The binder covers a patch made of a helix, a neighbouring strand and nearby loops on its target, a DUF4242 domain-containing protein from a Bacteroidota bacterium. It is an antibody Fv with a heavy chain (HC) and a light chain (LC), each numbered sequentially. All structures and outcomes here are computed predictions, not measurements.

Target: MLVIAQHTKITDPQAFWAKAQSVIGATPAGTSVLSVFPSQDGKTGTCIWEAQSADQLQQFLDEASEGLATNFCYEVNEAAGIGLPERKKEAALN

Starting design: VH: EVQLLESGGGLVRPGGSLRLSCAASEFTLSRSLLVWVRQAPGKGLEWVSAILFGDLVIYYADSVKSRFTISRDNSKNTLYLQMNSLRAEDTAVYYCARFPLLAAEKDDLWGRGTLVTVSS VL: QSVLTQPPSVSAAPGQKVAVSCSGSSSKVGKARISWYQQLPGTAPKLLIYDNSNRASGIPDRFSGSKSGTSATLGITGLQTGDEADYYCGTLVIIENANVFGGGTRLTVL

Modelled complex:
Amino acid sequence: MLVIAQHTKITDPQAFWAKAQSVIGATPAGTSVLSVFPSQDGKTGTCIWEAQSADQLQQFLDEASEGLATNFCYEVNEAAGIGLPERKKEAALN
Amino acid sequence: EVQLLESGGGLVRPGGSLRLSCAASEFTLSRSLLVWVRQAPGKGLEWVSAILFGDLVIYYADSVKSRFTISRDNSKNTLYLQMNSLRAEDTAVYYCARFPLLAAEKDDLWGRGTLVTVSS
Amino acid sequence: QSVLTQPPSVSAAPGQKVAVSCSGSSSKVGKARISWYQQLPGTAPKLLIYDNSNRASGIPDRFSGSKSGTSATLGITGLQTGDEADYYCGTLVIIENANVFGGGTRLTVL
């Protein structure tokens, strides 16, 4: 499902976004990032994930971020969504 | 076509400097995980530097820290590697590459490489 | 020092199969997504496998990838002389003090 992750209270943007890069490269099965939107100063950010649930993603990000940000995750109402990112499932038909 | 093209390699003496360029075609460079990778003659691949999330995140390998600087010019859609205080062990083919980071990005992209030779 | 270790060489006859191993030295590698690259002589590397097991565009199904814990494997079946190349595993987890690529494995087709 699509899950929004909001990151706030980032006091060390370089440390947080470096951690985010490592996390993106090391996600659990069925969990992947679709969009990454850091703020201009890097002190907040919003990301869109494919995940099993908002609660699962919340727990994963809270553990992975180790206090570098405050995270808030919620499930997207996809039927009401506009501008949803492409999913990674239809890549190739031979 | 979507491609990366390196330039600026050549022969330089130890202690000298070179600036490598990597021009991107048909995609926006600033929104990608961009990496410089080098390969010394007869050796394996070695990552050198990376830039991500604009320039919020910059990495350097320990072997090049303080001597090399990665940067980009968004108006020219070009990635740079400034190499100072060059040493013989910096002799290598230097590739720029875009690595997939997001789920919609399926393939990496590599340039052809540019040769840097550091020799007396 | 790479966080990923590969054997320096493997060989097999045309038509046979071979496996190339990639072993992680850090517990962080257990969560990392592993990619595999082919480098033919005199060329830039080319992506074969990403996300542990997915083939890149245009890669035939005789190339396969798998991962268990901190160990990953590239499998190649139906070997052809054109498969003779260097093969690298790599990861997106960048560790400043370590190379994100394995040391490479030279495949010889005899």

Binder residues are marked HC or LC; unmarked residues belong to the target. The starting design is the first running best.

## Design 1

Problem: Does HC Y59H/LC Y50E disrupt association with the target?

Solution: No, predicted association is essentially unaffected. In CDR-H2, HC Tyr59 packs against Gln21 and hydrogen-bonds to it and to the Ala18 backbone. The shorter histidine keeps only the Gln21 hydrogen bond. In the framework, LC Glu50 forms a salt bridge with Lys88, where tyrosine had no stable contact. Loss and gain may cancel, or both may matter little. The running best stands.

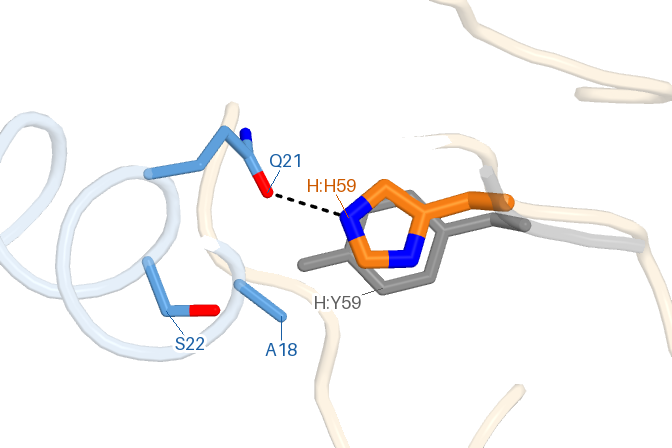
HC Y59H beside Ala18, Gln21 and Ser22, with the old side chain gray, the new one orange and target residues blue, as in all close-ups. Only one of the repeated predictions is pictured each time, with dashes for its possible hydrogen bonds; the text follows the consensus of the predictions, so the two can differ.

## Design 2

Problem: What is the effect of HC F53Y/V57I on binding?

Solution: Negative, and strongly so in the prediction. HC Phe53 rests on Trp17 and Val36, and HC Val57 on Trp17 and Ala18. The mutant cannot be placed reliably on the target. An added hydroxyl may suit this nonpolar patch poorly, but the two mutations cannot be judged separately. Neither is kept.

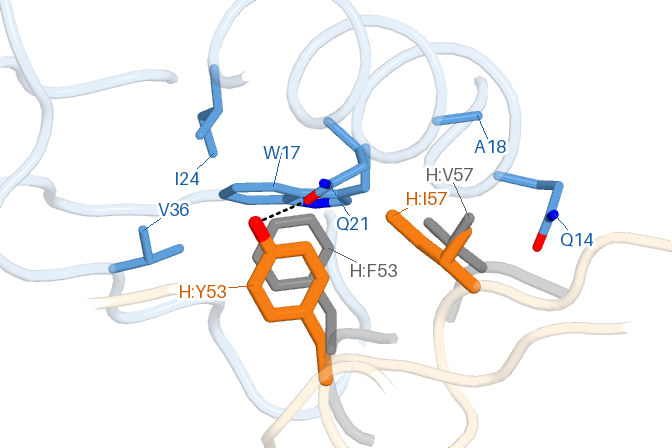
HC F53Y/V57I with Trp17, Ala18, Gln21 and Val36.

## Design 3

Problem: Does HC K106W/LC Y50E hurt binding?

Solution: No, predicted binding is essentially unchanged. Neither position holds a stable contact before or after, so the LC Glu50 salt bridge does not recur. New packing of HC Tyr59 on Ala18 and LC Val93 on Ser22 brings no evident benefit. The running best stays.

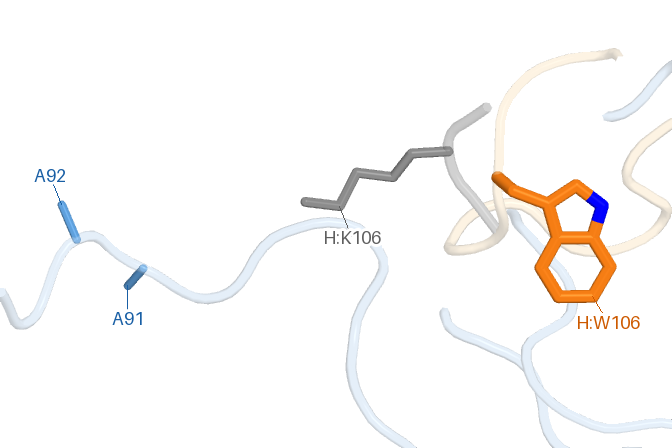
HC K106W with Ala91 and Ala92.

## Design 4

Problem: Tell me if HC K106Y compromises binding.

Solution: No, modelled binding is intact. Like lysine, tyrosine at this CDR-H3 position finds no lasting partner. Lys88 loses its packing with HC Ala103 and its salt bridge with LC Asp51, which suggests both are dispensable. The mutation is not carried forward.

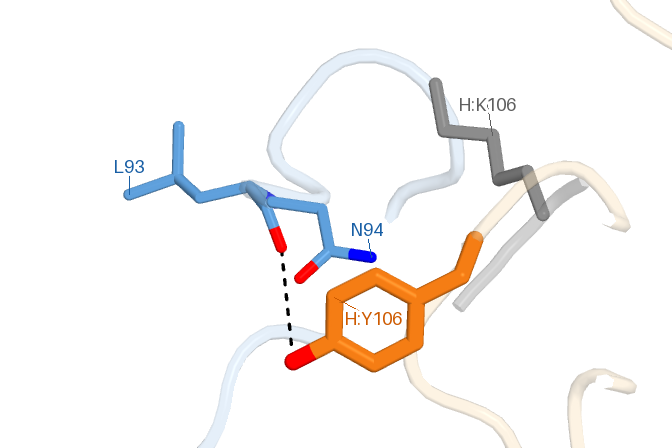
HC K106Y with Leu93 and Asn94, the old binder laid onto the new pose.

## Design 5

Problem: What does HC K106R do to the strength of the complex?

Solution: Nothing notable is predicted. Arginine keeps the positive charge and packs against Lys89, while HC Phe53 and LC Ile94 pick up Gln21. Touching a like-charged, flexible side chain probably offers little. The running best is unchanged.

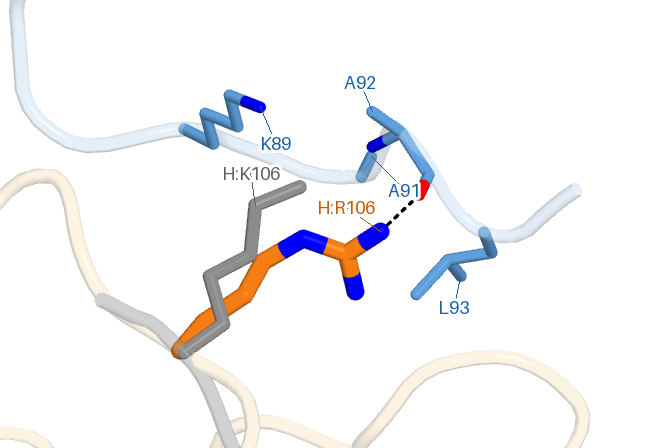
HC K106R with Lys89, Ala91, Ala92 and Leu93.

## Design 6

Problem: If HC A103Y/LC D51W is introduced, what happens to binding?

Solution: Predicted binding stays put. In CDR-H3, HC Ala103 packs on Lys88 and makes a backbone-to-backbone hydrogen bond with Val33. Tyrosine loses that bond and lies against Arg87 and Lys88. In CDR-L2, LC Trp51 exchanges the Lys88 salt bridge for packing on Ser32, and LC Ile94 reaches Gln21. Aromatic packing may offset the lost polar contacts. Neither mutation is kept.

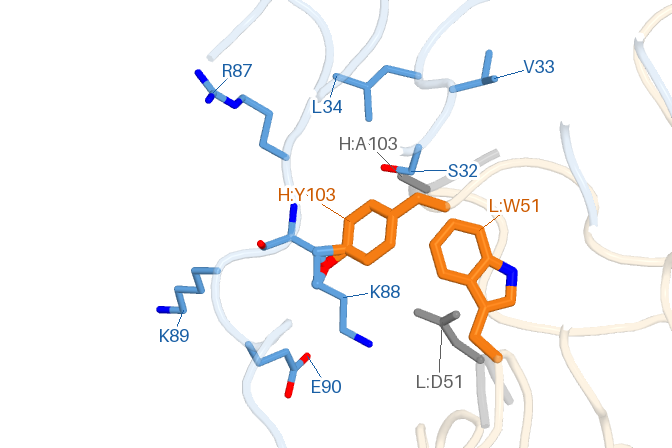
HC A103Y/LC D51W with Ser32, Val33, Arg87 and Lys88.

## Design 7

Problem: Does HC A103S/LC N54H disrupt association?

Solution: No, computed association is about the same. HC Ser103 loses the Val33 hydrogen bond and only grazes Lys88, so that bond appears nonessential here. In CDR-L2, LC His54 brushes Ala91 and Ala92, where asparagine brushed Lys88. The running best stands.

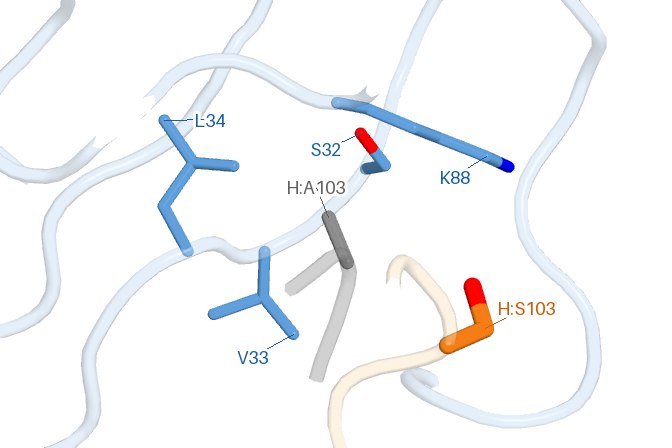
HC A103S with Ser32, Val33, Leu34 and Lys88.

## Design 8

Problem: How does HC L102H affect binding?

Solution: Negatively, according to the prediction. HC Leu102 in CDR-H3 lightly touches Val33, Leu34 and Val36; histidine reaches only Val33 and Leu34. The hydrogen bonds from HC Tyr59 to Gln21 and HC Ala103 to Val33 disappear, though the HC Ile58 backbone gains one to Gln14. A polar ring probably fits this hydrophobic strand less well. Leucine stays.

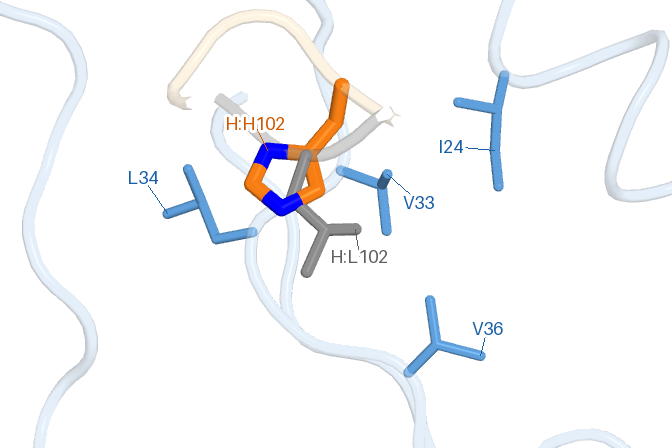
HC L102H with Ile24, Val33, Leu34 and Val36.

## Design 9

Problem: Does LC A32E hurt binding?

Solution: No, little change is predicted. In CDR-L1, alanine and glutamate alike skim Gly25 and Ala26, which offer no countercharge. LC Val93 gains packing on Ser22 without evident benefit. The mutation is dropped.

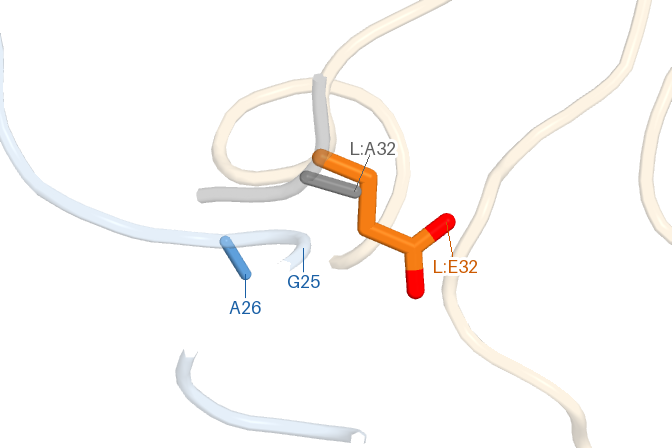
LC A32E with Gly25 and Ala26.

## Design 10

Problem: Tell me if HC V57W/K106N compromises binding.

Solution: It doesn't; it is predicted to strengthen it. HC Val57 packs on Trp17 and Ala18, whereas tryptophan lies across Ala18 and Gln21, a helical turn apart. HC Phe53 gains Ala20, Gln21 and Ile24, while HC Tyr59 loses both hydrogen bonds. HC Asn106 merely grazes Ala91, where lysine had no stable contact. Broader packing on the helix is a plausible cause, though neither mutation is tested alone. This becomes the running best.

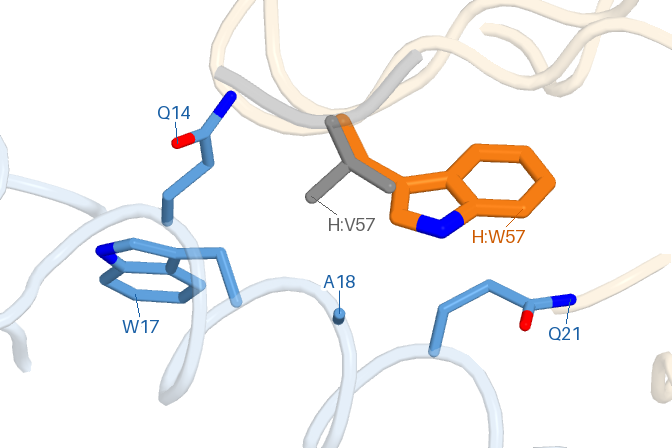
HC V57W with Gln14, Trp17, Ala18 and Gln21.

## Design 11

Problem: What does LC A32M do to the strength of the complex?

Solution: Nothing notable, by the prediction. Methionine brushes only Gly25, where alanine also brushed Ala26. Like glutamate, the longer side chain seems to find nothing to grip. The running best keeps alanine.

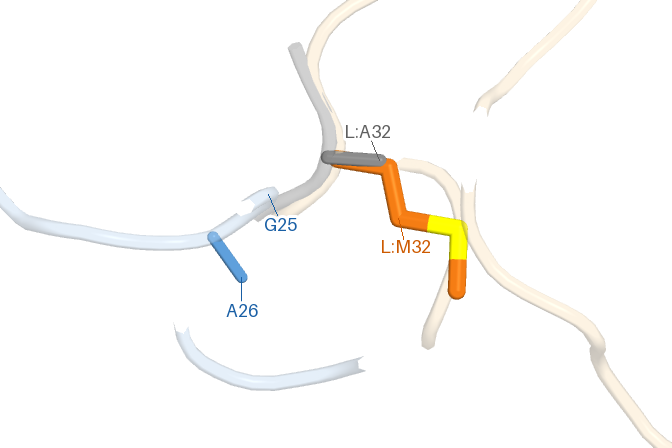
LC A32M with Gly25 and Ala26.

## Design 12

Problem: What happens to binding on introducing LC R33K?

Solution: Predicted binding increases. In CDR-L1, both residues pack on Gly25, share a backbone-to-backbone hydrogen bond with it, and hydrogen-bond to Thr27. Lysine trades arginine's bond to the Thr31 backbone for one to the Ile24 backbone, and HC Leu102 now packs on Leu34. Its compact amino group may fit the end of the helix better than a broad guanidinium. The mutation joins the running best.

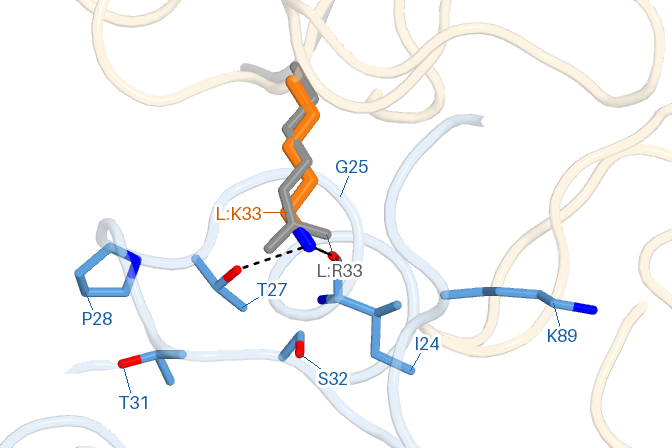
LC R33K with Ile24, Gly25, Thr27 and Thr31.

## Design 13

Problem: Does HC L56V/L102M disrupt association?

Solution: Yes, predicted association is severely disrupted. HC Leu56 in CDR-H2 packs against Trp17, Pro38 and Gly42, and HC Leu102 against Leu34. The mutant has no dependable bound arrangement, so there are no new contacts to interpret. Valine may be too short, or methionine too flexible, but neither is isolated. Both leucines stay.

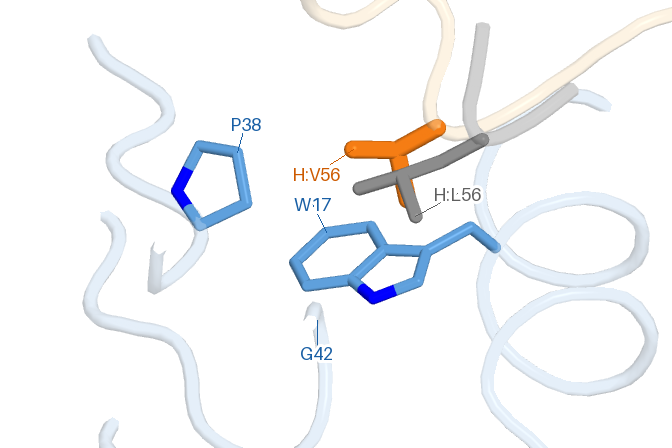
HC L56V with Trp17, Pro38 and Gly42.

## Design 14

Problem: What is the effect of HC L56W/A104N on binding?

Solution: Positive, as modelled. HC Trp56 retains leucine's partners, Trp17, Pro38 and Gly42, and adds Asp41. In CDR-H3, HC Ala104 packs on Glu86, whereas asparagine hydrogen-bonds to that residue's backbone and packs on Leu34. HC Ala103 shifts from Lys88 to Leu34, and HC Phe53 loses Ile24. The broad ring and the new hydrogen bond could each contribute. Both mutations enter the running best.

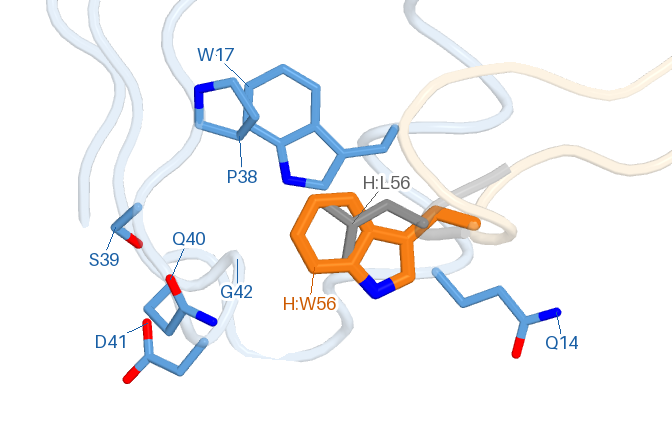
HC L56W with Trp17, Pro38, Asp41 and Gly42.

## Design 15

Problem: Does HC W57V/N104A hurt binding?

Solution: Yes, it hurts predicted binding greatly. HC Val57 returns to Trp17 and Ala18, giving up Gln21, and HC Phe53 loses Ala20 and Gln21. HC Ala104 loses Leu34 and the hydrogen bond, only grazing Glu86, while HC Ala103 moves from Leu34 back to Lys88. HC Tyr59 regains its hydrogen bonds, which fail to compensate. HC Trp57 and Asn104 thus appear valuable as a pair, though their shares are unresolved. The running best keeps both.

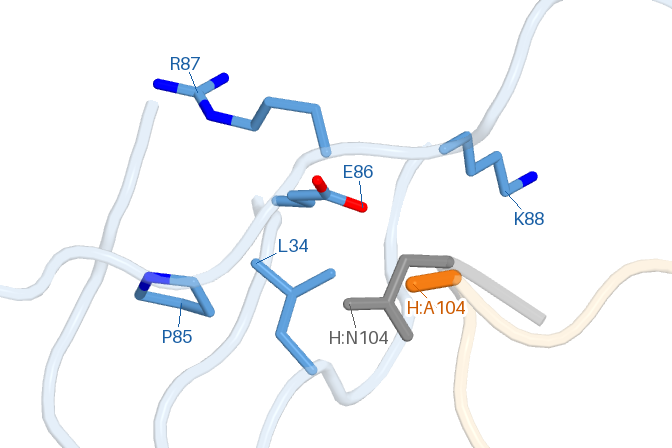
HC N104A with Leu34, Pro85, Glu86 and Lys88.

## What the target wants

Design 14 is the best overall, carrying HC L56W/V57W/A104N/K106N and LC R33K. Its interface is modelled with confidence, and its predicted binding is far better than at the start.

Final design: VH: EVQLLESGGGLVRPGGSLRLSCAASEFTLSRSLLVWVRQAPGKGLEWVSAILFGDWWIYYADSVKSRFTISRDNSKNTLYLQMNSLRAEDTAVYYCARFPLLANENDDLWGRGTLVTVSS VL: QSVLTQPPSVSAAPGQKVAVSCSGSSSKVGKAKISWYQQLPGTAPKLLIYDNSNRASGIPDRFSGSKSGTSATLGITGLQTGDEADYYCGTLVIIENANVFGGGTRLTVL

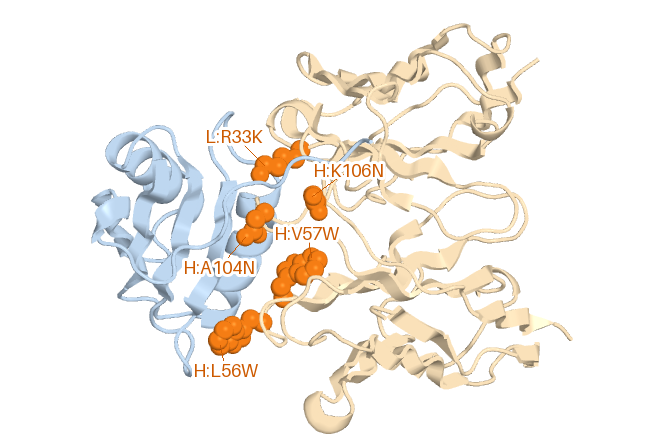
The final complex, with the target pale blue, the binder pale orange and side chains that differ from the start as orange spheres.

The predictions favor an aromatic CDR-H2 over the helix and adjoining surface: HC Phe53 on Trp17, Ala20, Gln21 and Val36; HC Trp56 between Trp17 and the Pro38 to Gly42 stretch; and HC Trp57 on Ala18 and Gln21. HC Leu52 and LC Leu92 also meet Gln21, and LC Val93 packs on Ser22.

In CDR-H3, they favor hydrophobic side chains, with HC Leu101 on Ile24 and HC Leu102 on Val33 and Leu34, followed by HC Ala103 along the strand and an amide at HC Asn104 to bond with the Glu86 backbone. Beside Gly25 and Thr27, LC Lys33 is preferred to arginine.

The changes tried at HC position 106 before asparagine, and at LC position 32, offer little, and neither Lys88 salt bridges nor the HC Tyr59 hydrogen bonds appear necessary. The predictions argue against histidine at HC position 102 and against the pairs HC F53Y/V57I, HC L56V/L102M and HC W57V/N104A.